Nanobody variants against the toxin RelE

The site on the toxin RelE from Bacillota posed a problem of mixed chemistry. Its helices set greasy and aromatic side chains beside glutamates, while a neighbouring strand and loop carried both acids and lysines. A binder had to cover the nonpolar surface without stranding charged groups away from water. Every structure and binding outcome described here was computed, and none was measured.

Target sequence: MKKYEIEFYEDKKGQSQIVDWIKELDSNPTKENKSTLKKLYYQMERLEYDGTFIGEPLVKQIEGKIWELRPIPNRVFFATLEDNQLILLHQFRKKSQKTPKREIEQAKRELVDWLERKKG

Starting nanobody: EVQLVESGGGLVQPGGSLRLSCAASGFTFGLTDMSWVRQAPGKGLEWIGRIGLAGNTEYNPSLKSLVTISRDNSKNTLYLQMNSLRAEDTATYYCARNRGRSSGELDIWGQGTTVTVSS

Co-folded model of the target and the binder:
């Protein structure tokens, strides 16, 4: 039985970087893109059942409520919220061992924006 | 336009097997959970089961020994395998899209395909 609800962050224009990324992968089904989608869907489904208890290597806590989902070589930042909600914030391709500070700051801004507009 | 089209129904003898297909279009199939539901003549809707994004399944306990749900996200297709069929399995079989990933509500339905189990 699924315990967690996944939402996708949308900016003020209603656009979701993650949804757009998924549509792009789906529209161009190379071997790499199909593999990425398979990893992403598996990891999302694991989150829906067990949340962050699925642990490494699939998820990693980055800072506070900000976590990283790992459909390698891509990363998806997400946040844990109340009432078993998870919000996927944005995707980036990780090019080094260390998570770029700018990606973390973007995730924080996205979380704040979402909370201010969606908690109404 | 969002569409679900079932196929593979027909006449089958008791004890037989049948595989139904459901072709999906007009939405991102891989992001949705999908369900199978049936309706026997003169009866209400009976939920068969649900399949998640990566293939995890949940079944009606009374039917789980008879059915297997699968999906092929590369073909936007949902499947229902049925085995050891009995006359009571005669019904119209529908595929349906789950409204949310954790919700039990079904928001888009196919037209159905009829399965008749008869000697």
């Amino acid at each position: 039985m699924k315990k967690y609800e996944i939402e996708f962050y949308e900016d003020k224009k209603g656009q979701s970087q993650i949804v757009d990324w998924i549509k792009e992968l789906d529209s161009n089904p190379t071997k790499e893109n199909k593999s990425t989608l398979k990893k992403l869907y598996y990891q999302m489904e694991r989150l829906e059942y067990d949340g962050t208890f699925i642990g490494e290597p699939l998820v990693k806590q980055i800072e506070g409520k900000i976590w990283e989902l790992r459909p390698i070589p891509n990363r998806v930042f997400f946040a844990t919220l109340e009432d078993n909600q998870l919000i996927l914030l944005h995707q980036f391709r990780k090019k080094s061992q260390k998570t770029p500070k700018r990606e973390i700051e973007q995730a924080k801004r996205e979380l704040v924006d979402w909370l201010e507009r969606k908690k109404g | 336009e969002v569409q679900l089209v079932e196929s593979g129904g027909g006449l089958v003898q008791p004890g037989g097997s049948l595989r139904l297909s459901c072709a999906a279009s007009g939405f991102t199939f891989g992001l949705t959970d999908m369900s199978w539901v049936r309706q026997a003549p003169g009866k209400g809707l009976e939920w068969i089961g649900r399949i998640g994004l990566a293939g995890n399944t949940e079944y009606n306990p009374s039917l789980k020994s008879l059915v297997t749900i699968s999906r092929d996200n590369s073909k936007n297709t949902l499947y229902l395998q049925m085995n050891s069929l009995r006359a009571e399995d005669t019904a119209t079989y529908y595929c349906a899209r789950n409204r949310g990933r954790s919700s039990g509500e079904l928001d888009i339905w196919g037209q159905g395909t009829t399965v008749t189990v008869s000697s």

Numbering ran sequentially along each chain and followed no antibody scheme. Each round was compared with the parent sequence, meaning the best design up to that point.

Round 1 introduced p.Leu106Pro in CDR3, where the leucine had no stable contact with the target. The mutation was expected to reduce affinity sharply and was dropped. No reliable binding pose emerged. Proline restricts the backbone and lacks an amide hydrogen, so it may have distorted the loop from outside the interface.

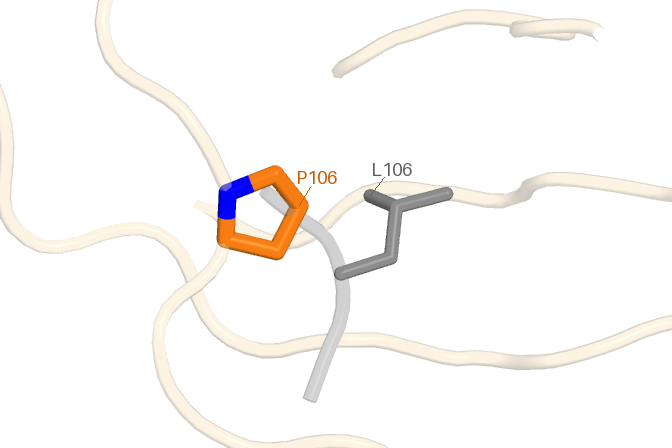
The p.Leu106Pro site, with no target residue near enough to draw; close-ups show old side chains in gray, new ones in orange and target residues in blue. These views use one predicted model apiece and draw its polar contacts as dashes; some don't hold up in repeat predictions, and the text doesn't count them.

Round 2 tested p.Ser102Thr in CDR3. The serine had hydrogen-bonded to target Glu5. Predicted affinity was enhanced, and the variant became the parent sequence. Threonine kept that bond, added a backbone hydrogen bond to Glu5 and lay against target Lys2, Lys3, Tyr4 and Glu5. Binder Asn56 also gained a hydrogen bond to target Glu45. The extra methyl group probably added packing and, through beta branching, favored an extended backbone beside the target strand.

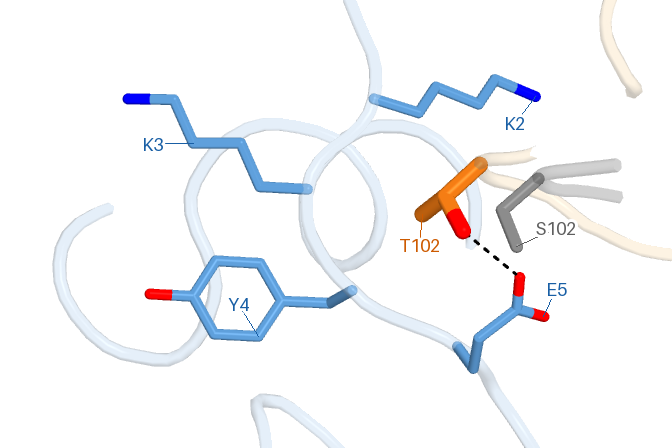
The p.Ser102Thr mutation beside target Lys2, Lys3, Tyr4 and Glu5.

In round 3, p.Thr102His replaced that threonine, with its packing and its bonds to target Glu5. A large reduction in affinity was expected, so Thr102 stayed. Histidine only grazed Glu5, and binder Asn56 lost its hydrogen bonds to target Glu45. The ring was probably too bulky for a space that suited small hydroxyl-bearing residues.

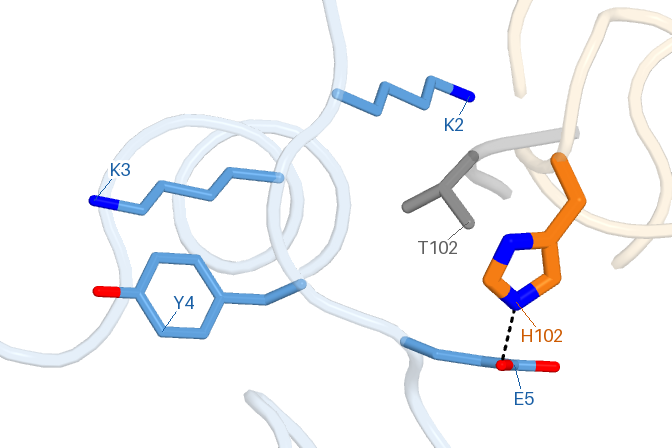
The p.Thr102His mutation with target Lys2 through Glu5.

Round 4 made p.Thr28Ile in CDR1, where threonine had only brushed target Ile22, Lys23 and Tyr41. This was expected to enhance affinity and was carried forward. Isoleucine settled against Ile22 and Lys23. A larger, nonpolar side chain plausibly made a better match for this helical surface, since even lysine offers a long hydrocarbon stem.

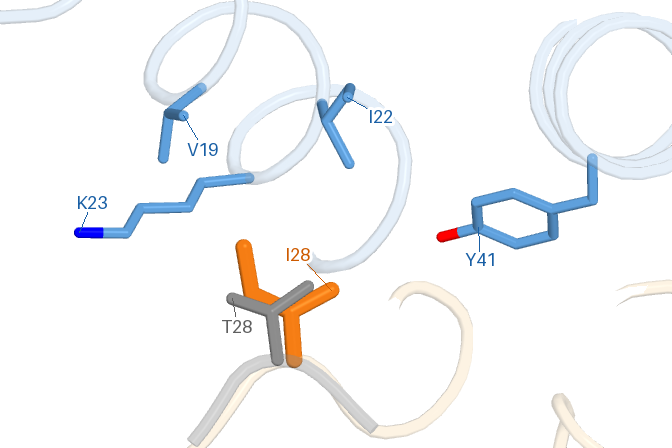
The p.Thr28Ile mutation near target Val19, Ile22, Lys23 and Tyr41.

Round 5 combined p.Ile28Leu and p.Gly30Pro in CDR1. The isoleucine had rested on target Ile22 and Lys23, while the glycine scarcely reached target Tyr41. The pair was expected to reduce affinity and was set aside. Leucine kept Lys23 but traded Ile22 for target Val19, proline packed against Tyr41, and binder Asn56 lost its packing on target Tyr49. Either the altered branching or the stiffer loop could have been responsible.

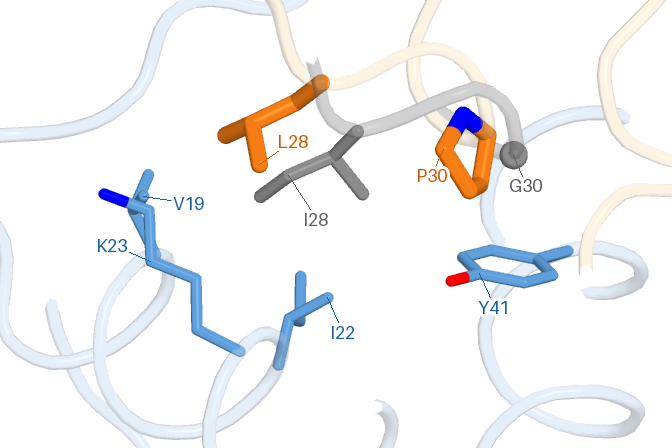
The p.Ile28Leu and p.Gly30Pro mutations with target Val19, Ile22, Lys23 and Tyr41.

Round 6 paired p.Asp33Asn in CDR1 with p.Arg101Glu in CDR3. The aspartate had formed a salt bridge with target Lys2, close to the like charges of target Glu45 and Glu48. The arginine had packed against target Glu5 and Glu48, with a backbone hydrogen bond to the former and a salt bridge to the latter. Expected affinity was greatly reduced, and the parent sequence stood. The variant could not be placed confidently. Removing both salt bridges while adding an acid among glutamates was a likely cause, though neither mutation was isolated.

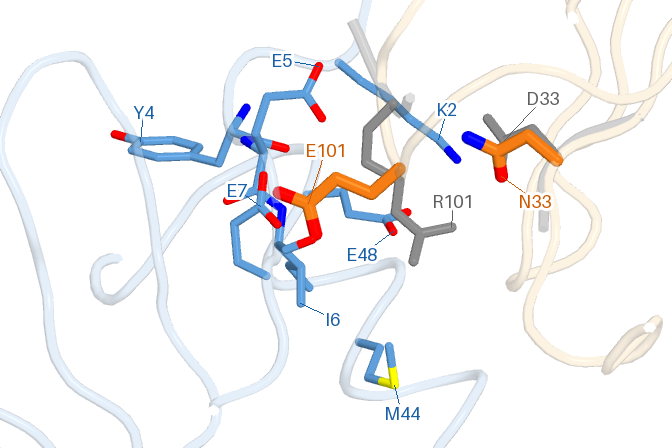
The p.Asp33Asn and p.Arg101Glu mutations overlaid on the parent pose, with target residues including Lys2, Glu5 and Glu48.

Round 7 brought together p.Asp33Val and, in CDR2, p.Gly52Leu. The aspartate had paired with target Lys2, and the glycine had lightly touched target Lys2 and Glu45. These mutations were expected to reduce affinity severely, and neither was kept. No dependable complex was obtained. Valine could not form the salt bridge and leucine may have crowded the interface, but their effects could not be separated.

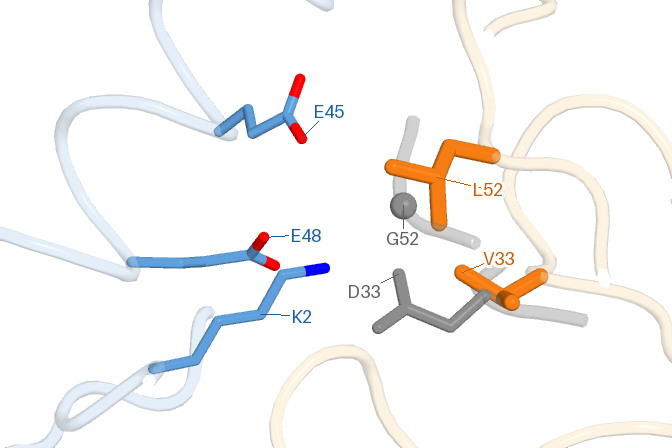
The p.Asp33Val and p.Gly52Leu mutations with target Lys2, Glu45 and Glu48.

Round 8 examined p.Gly100Leu, at a CDR3 glycine in marginal contact with target Glu5. The prediction was for much reduced affinity, so glycine remained. Leucine reached target Phe8, and binder Arg101 gained a salt bridge to target Glu10 but lost its backbone hydrogen bond to Glu5. A backbone bond to target Glu45 also moved from binder Leu53 to Gly55. The added bulk apparently shifted the interface at a cost that the new contacts did not repay.

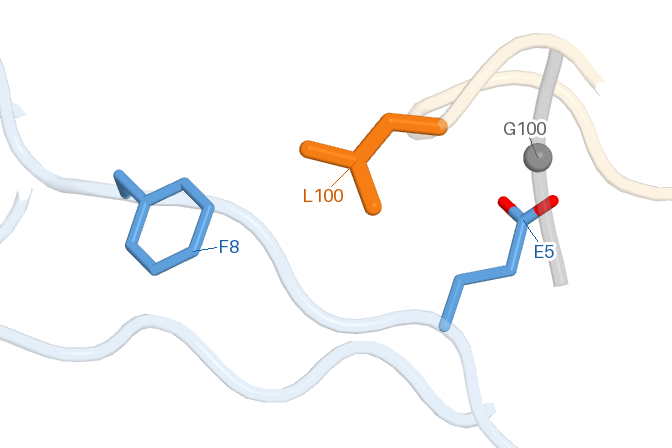
The p.Gly100Leu mutation beside target Glu5 and Phe8.

In round 9, p.Arg101Gly replaced the arginine that packed against and bonded to target Glu5 and Glu48. It was expected to reduce affinity and was not retained. Glycine made only glancing contact with Glu5, and neighbouring binder Thr102 slipped off target Lys3 and Tyr4. A side chain here probably helped hold CDR3 against the target.

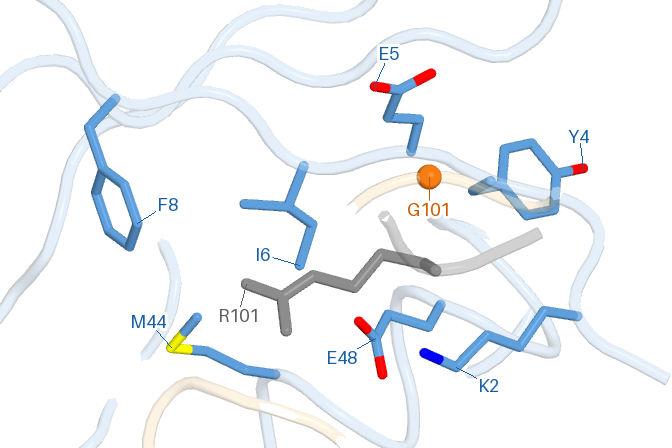
The p.Arg101Gly mutation amid target residues including Tyr4, Glu5 and Glu48.

Round 10 applied p.Gly52Lys and p.Gly100Asn. The first glycine had skimmed target Lys2 and Glu45, and the second target Glu5. A steep reduction in affinity was predicted, leaving the parent sequence unchanged. There was no trustworthy pose to inspect. Together with rounds 7 and 8, this suggested little room for side chains at one or both positions.

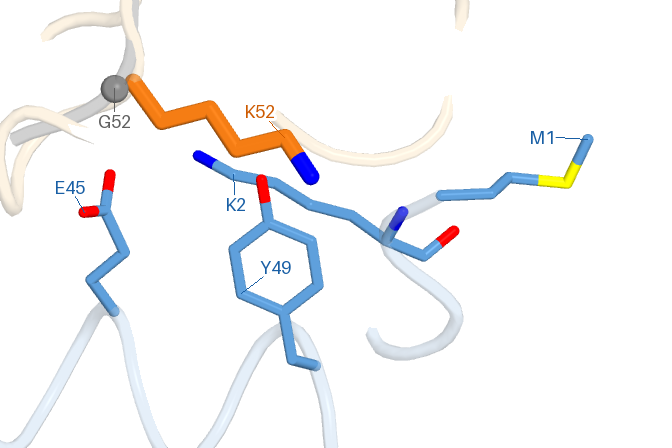
The p.Gly52Lys mutation overlaid on the parent pose, near target Met1, Lys2, Glu45 and Tyr49.

Round 11 used p.Asp33Arg to reverse the charge that paired with target Lys2 and sat near target Glu45 and Glu48. The reversal was expected to reduce affinity greatly and was discarded. The variant found no convincing pose. Pairing with Lys2 seemingly mattered more than relieving repulsion from the glutamates, although the size of arginine may also have contributed.

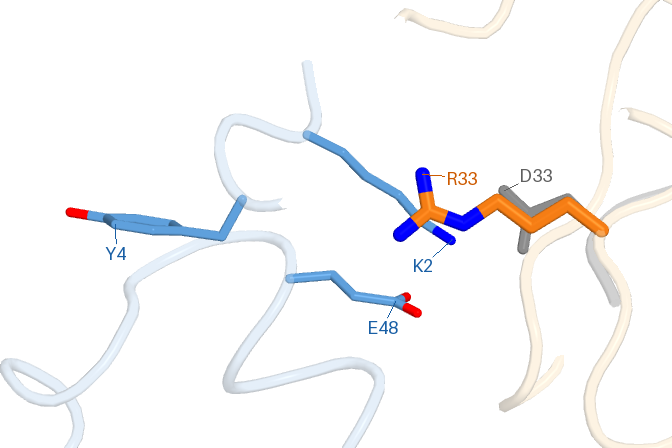
The p.Asp33Arg mutation overlaid on the parent pose, with target Lys2, Tyr4 and Glu48.

Round 12 introduced p.Ser103Asp in CDR3, where serine had just reached target Glu5. Modelled affinity was reduced, and serine was kept. Aspartate made no persistent target contact, so the contacts explained little. Longer-range repulsion from Glu5 was one possibility.

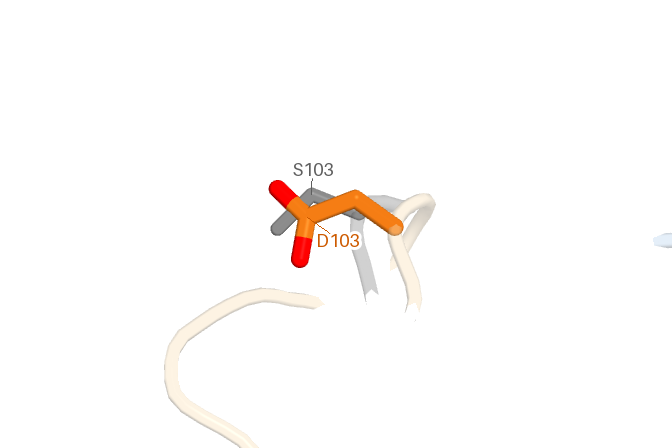
The p.Ser103Asp site, with no target residue near enough to draw.

Round 13 tried p.Gly30Val, at the CDR1 glycine that grazed target Tyr41. Valine was expected to reduce affinity drastically and went no further. The binding pose became uncertain. Because the proline variant of round 5 had kept a pose, glycine was not strictly required for docking, and the branched shape of valine may simply have fitted the loop poorly.

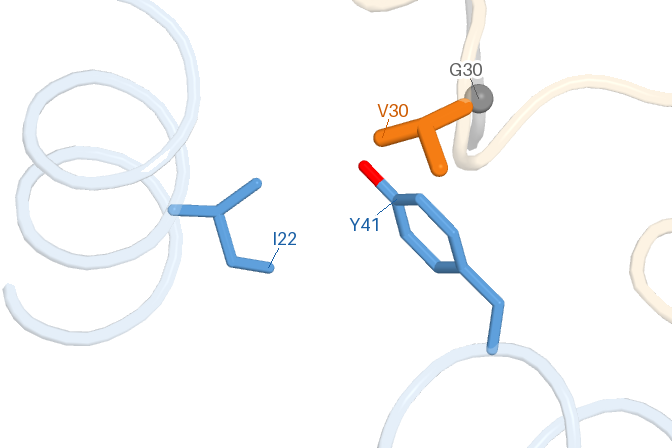
The p.Gly30Val mutation overlaid on the parent pose, beside target Ile22 and Tyr41.

Round 14 joined p.Thr32Asn in CDR1 with p.Leu53His in CDR2. The threonine had no lasting target contact, while the leucine lay against target Tyr41 and Met44 and made a backbone hydrogen bond to target Glu45. Together they were expected to enhance affinity, and both entered the parent sequence. Histidine preserved those contacts, extended its packing to target Glu45 and Glu48, and hydrogen-bonded to Glu48. Binder Gly55 gained a backbone bond to Glu45, and binder Ala54 shifted from target Tyr42 to Tyr41. A polar ring plausibly suited this boundary between greasy and acidic surface. Binder Asn32 still made no stable contact, but an indirect contribution could not be excluded.

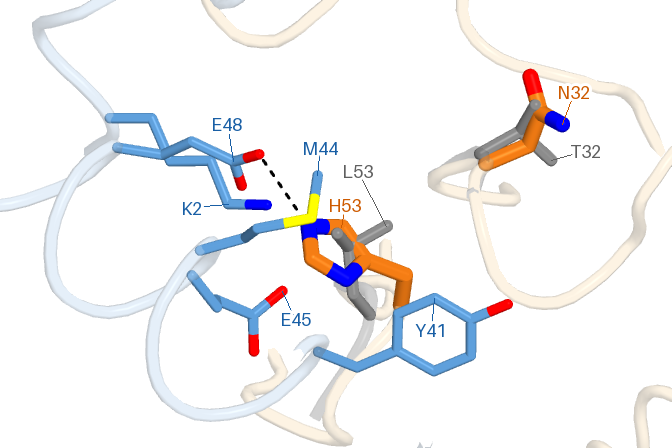
The p.Thr32Asn and p.Leu53His mutations with target Lys2, Tyr41, Met44, Glu45 and Glu48.

Round 15 made p.His53Phe and p.Arg101Tyr. Both old side chains had engaged target Glu48, histidine through a hydrogen bond and arginine through a salt bridge. Computed affinity was heavily reduced, and the pair was dropped. No pose could be assigned with confidence. Losing both interactions with Glu48, or adding aromatic bulk, might have accounted for this, with the share of each mutation unknown.

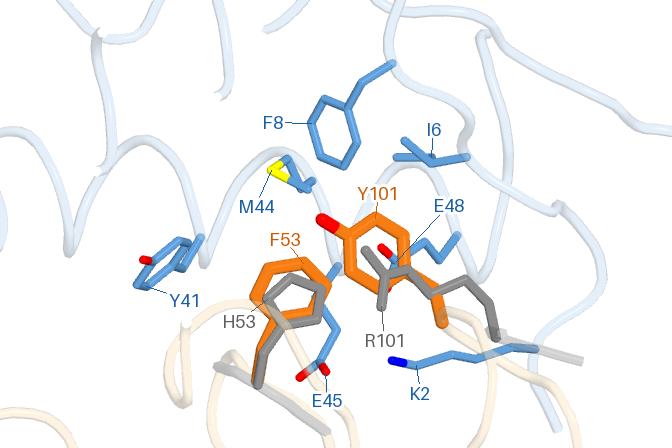
The p.His53Phe and p.Arg101Tyr mutations overlaid on the parent pose, with target residues including Tyr41, Met44, Glu45 and Glu48.

Round 16 tested p.Arg101Thr, again at the arginine spanning target Glu5 and Glu48. Affinity was expected to stay about the same, and the parent sequence was retained. Threonine gave up the salt bridge but kept the backbone bond to Glu5, packed against target Lys2 and Glu48, and hydrogen-bonded to Glu5 and the backbone of target Tyr4. Binder Gly52 also gained a backbone bond to target Glu45. These bonds apparently compensated for the missing charge.

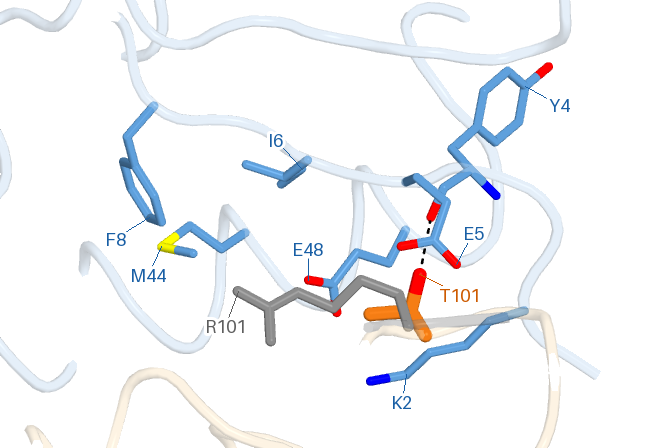
The p.Arg101Thr mutation amid target residues including Lys2, Tyr4, Glu5 and Glu48.

The best design overall was that of round 14, carrying p.Thr28Ile, p.Thr32Asn, p.Leu53His and p.Ser102Thr. Its predicted affinity was far above that of the starting nanobody, and its interface was modelled with confidence.

Final nanobody: EVQLVESGGGLVQPGGSLRLSCAASGFIFGLNDMSWVRQAPGKGLEWIGRIGHAGNTEYNPSLKSLVTISRDNSKNTLYLQMNSLRAEDTATYYCARNRGRTSGELDIWGQGTTVTVSS

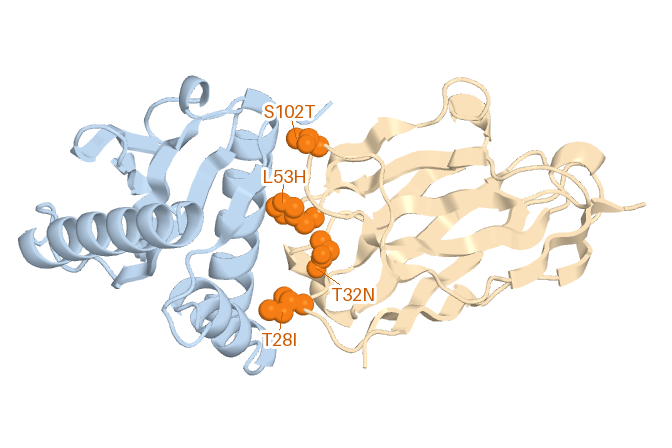
The whole final complex, with the target in pale blue, the binder in pale orange and side chains that differ from the start as orange spheres.

Against this target, the predictions favored a division of labour among the loops. In CDR1, nonpolar Ile28 covered target Ile22 and Lys23, Leu31 covered target Phe8, Ile22, Tyr41 and Met44, and acidic Asp33 paired with target Lys2. In CDR2, His53, which arrived together with Asn32, offered a ring that could both pack and hydrogen-bond to target Glu48, while binder residues 53 to 56 held target Glu45 through backbone hydrogen bonds. In CDR3, the preferred partners for the strand around target Glu5 were a small, branched, hydroxyl-bearing Thr102 and a residue at 101 able to pack and make polar bonds, either arginine or threonine.

The predictions disfavored proline at binder position 106, bulk at 100 or 102, valine at 30, glycine at 101 and aspartate at 103. Every variant that gave up Asp33 fared far worse, as did those that enlarged Gly52, although that glycine was never mutated alone. Overall, they favored modest side-chain changes that added packing while preserving the hydrogen bonds to target Glu5 and Glu45.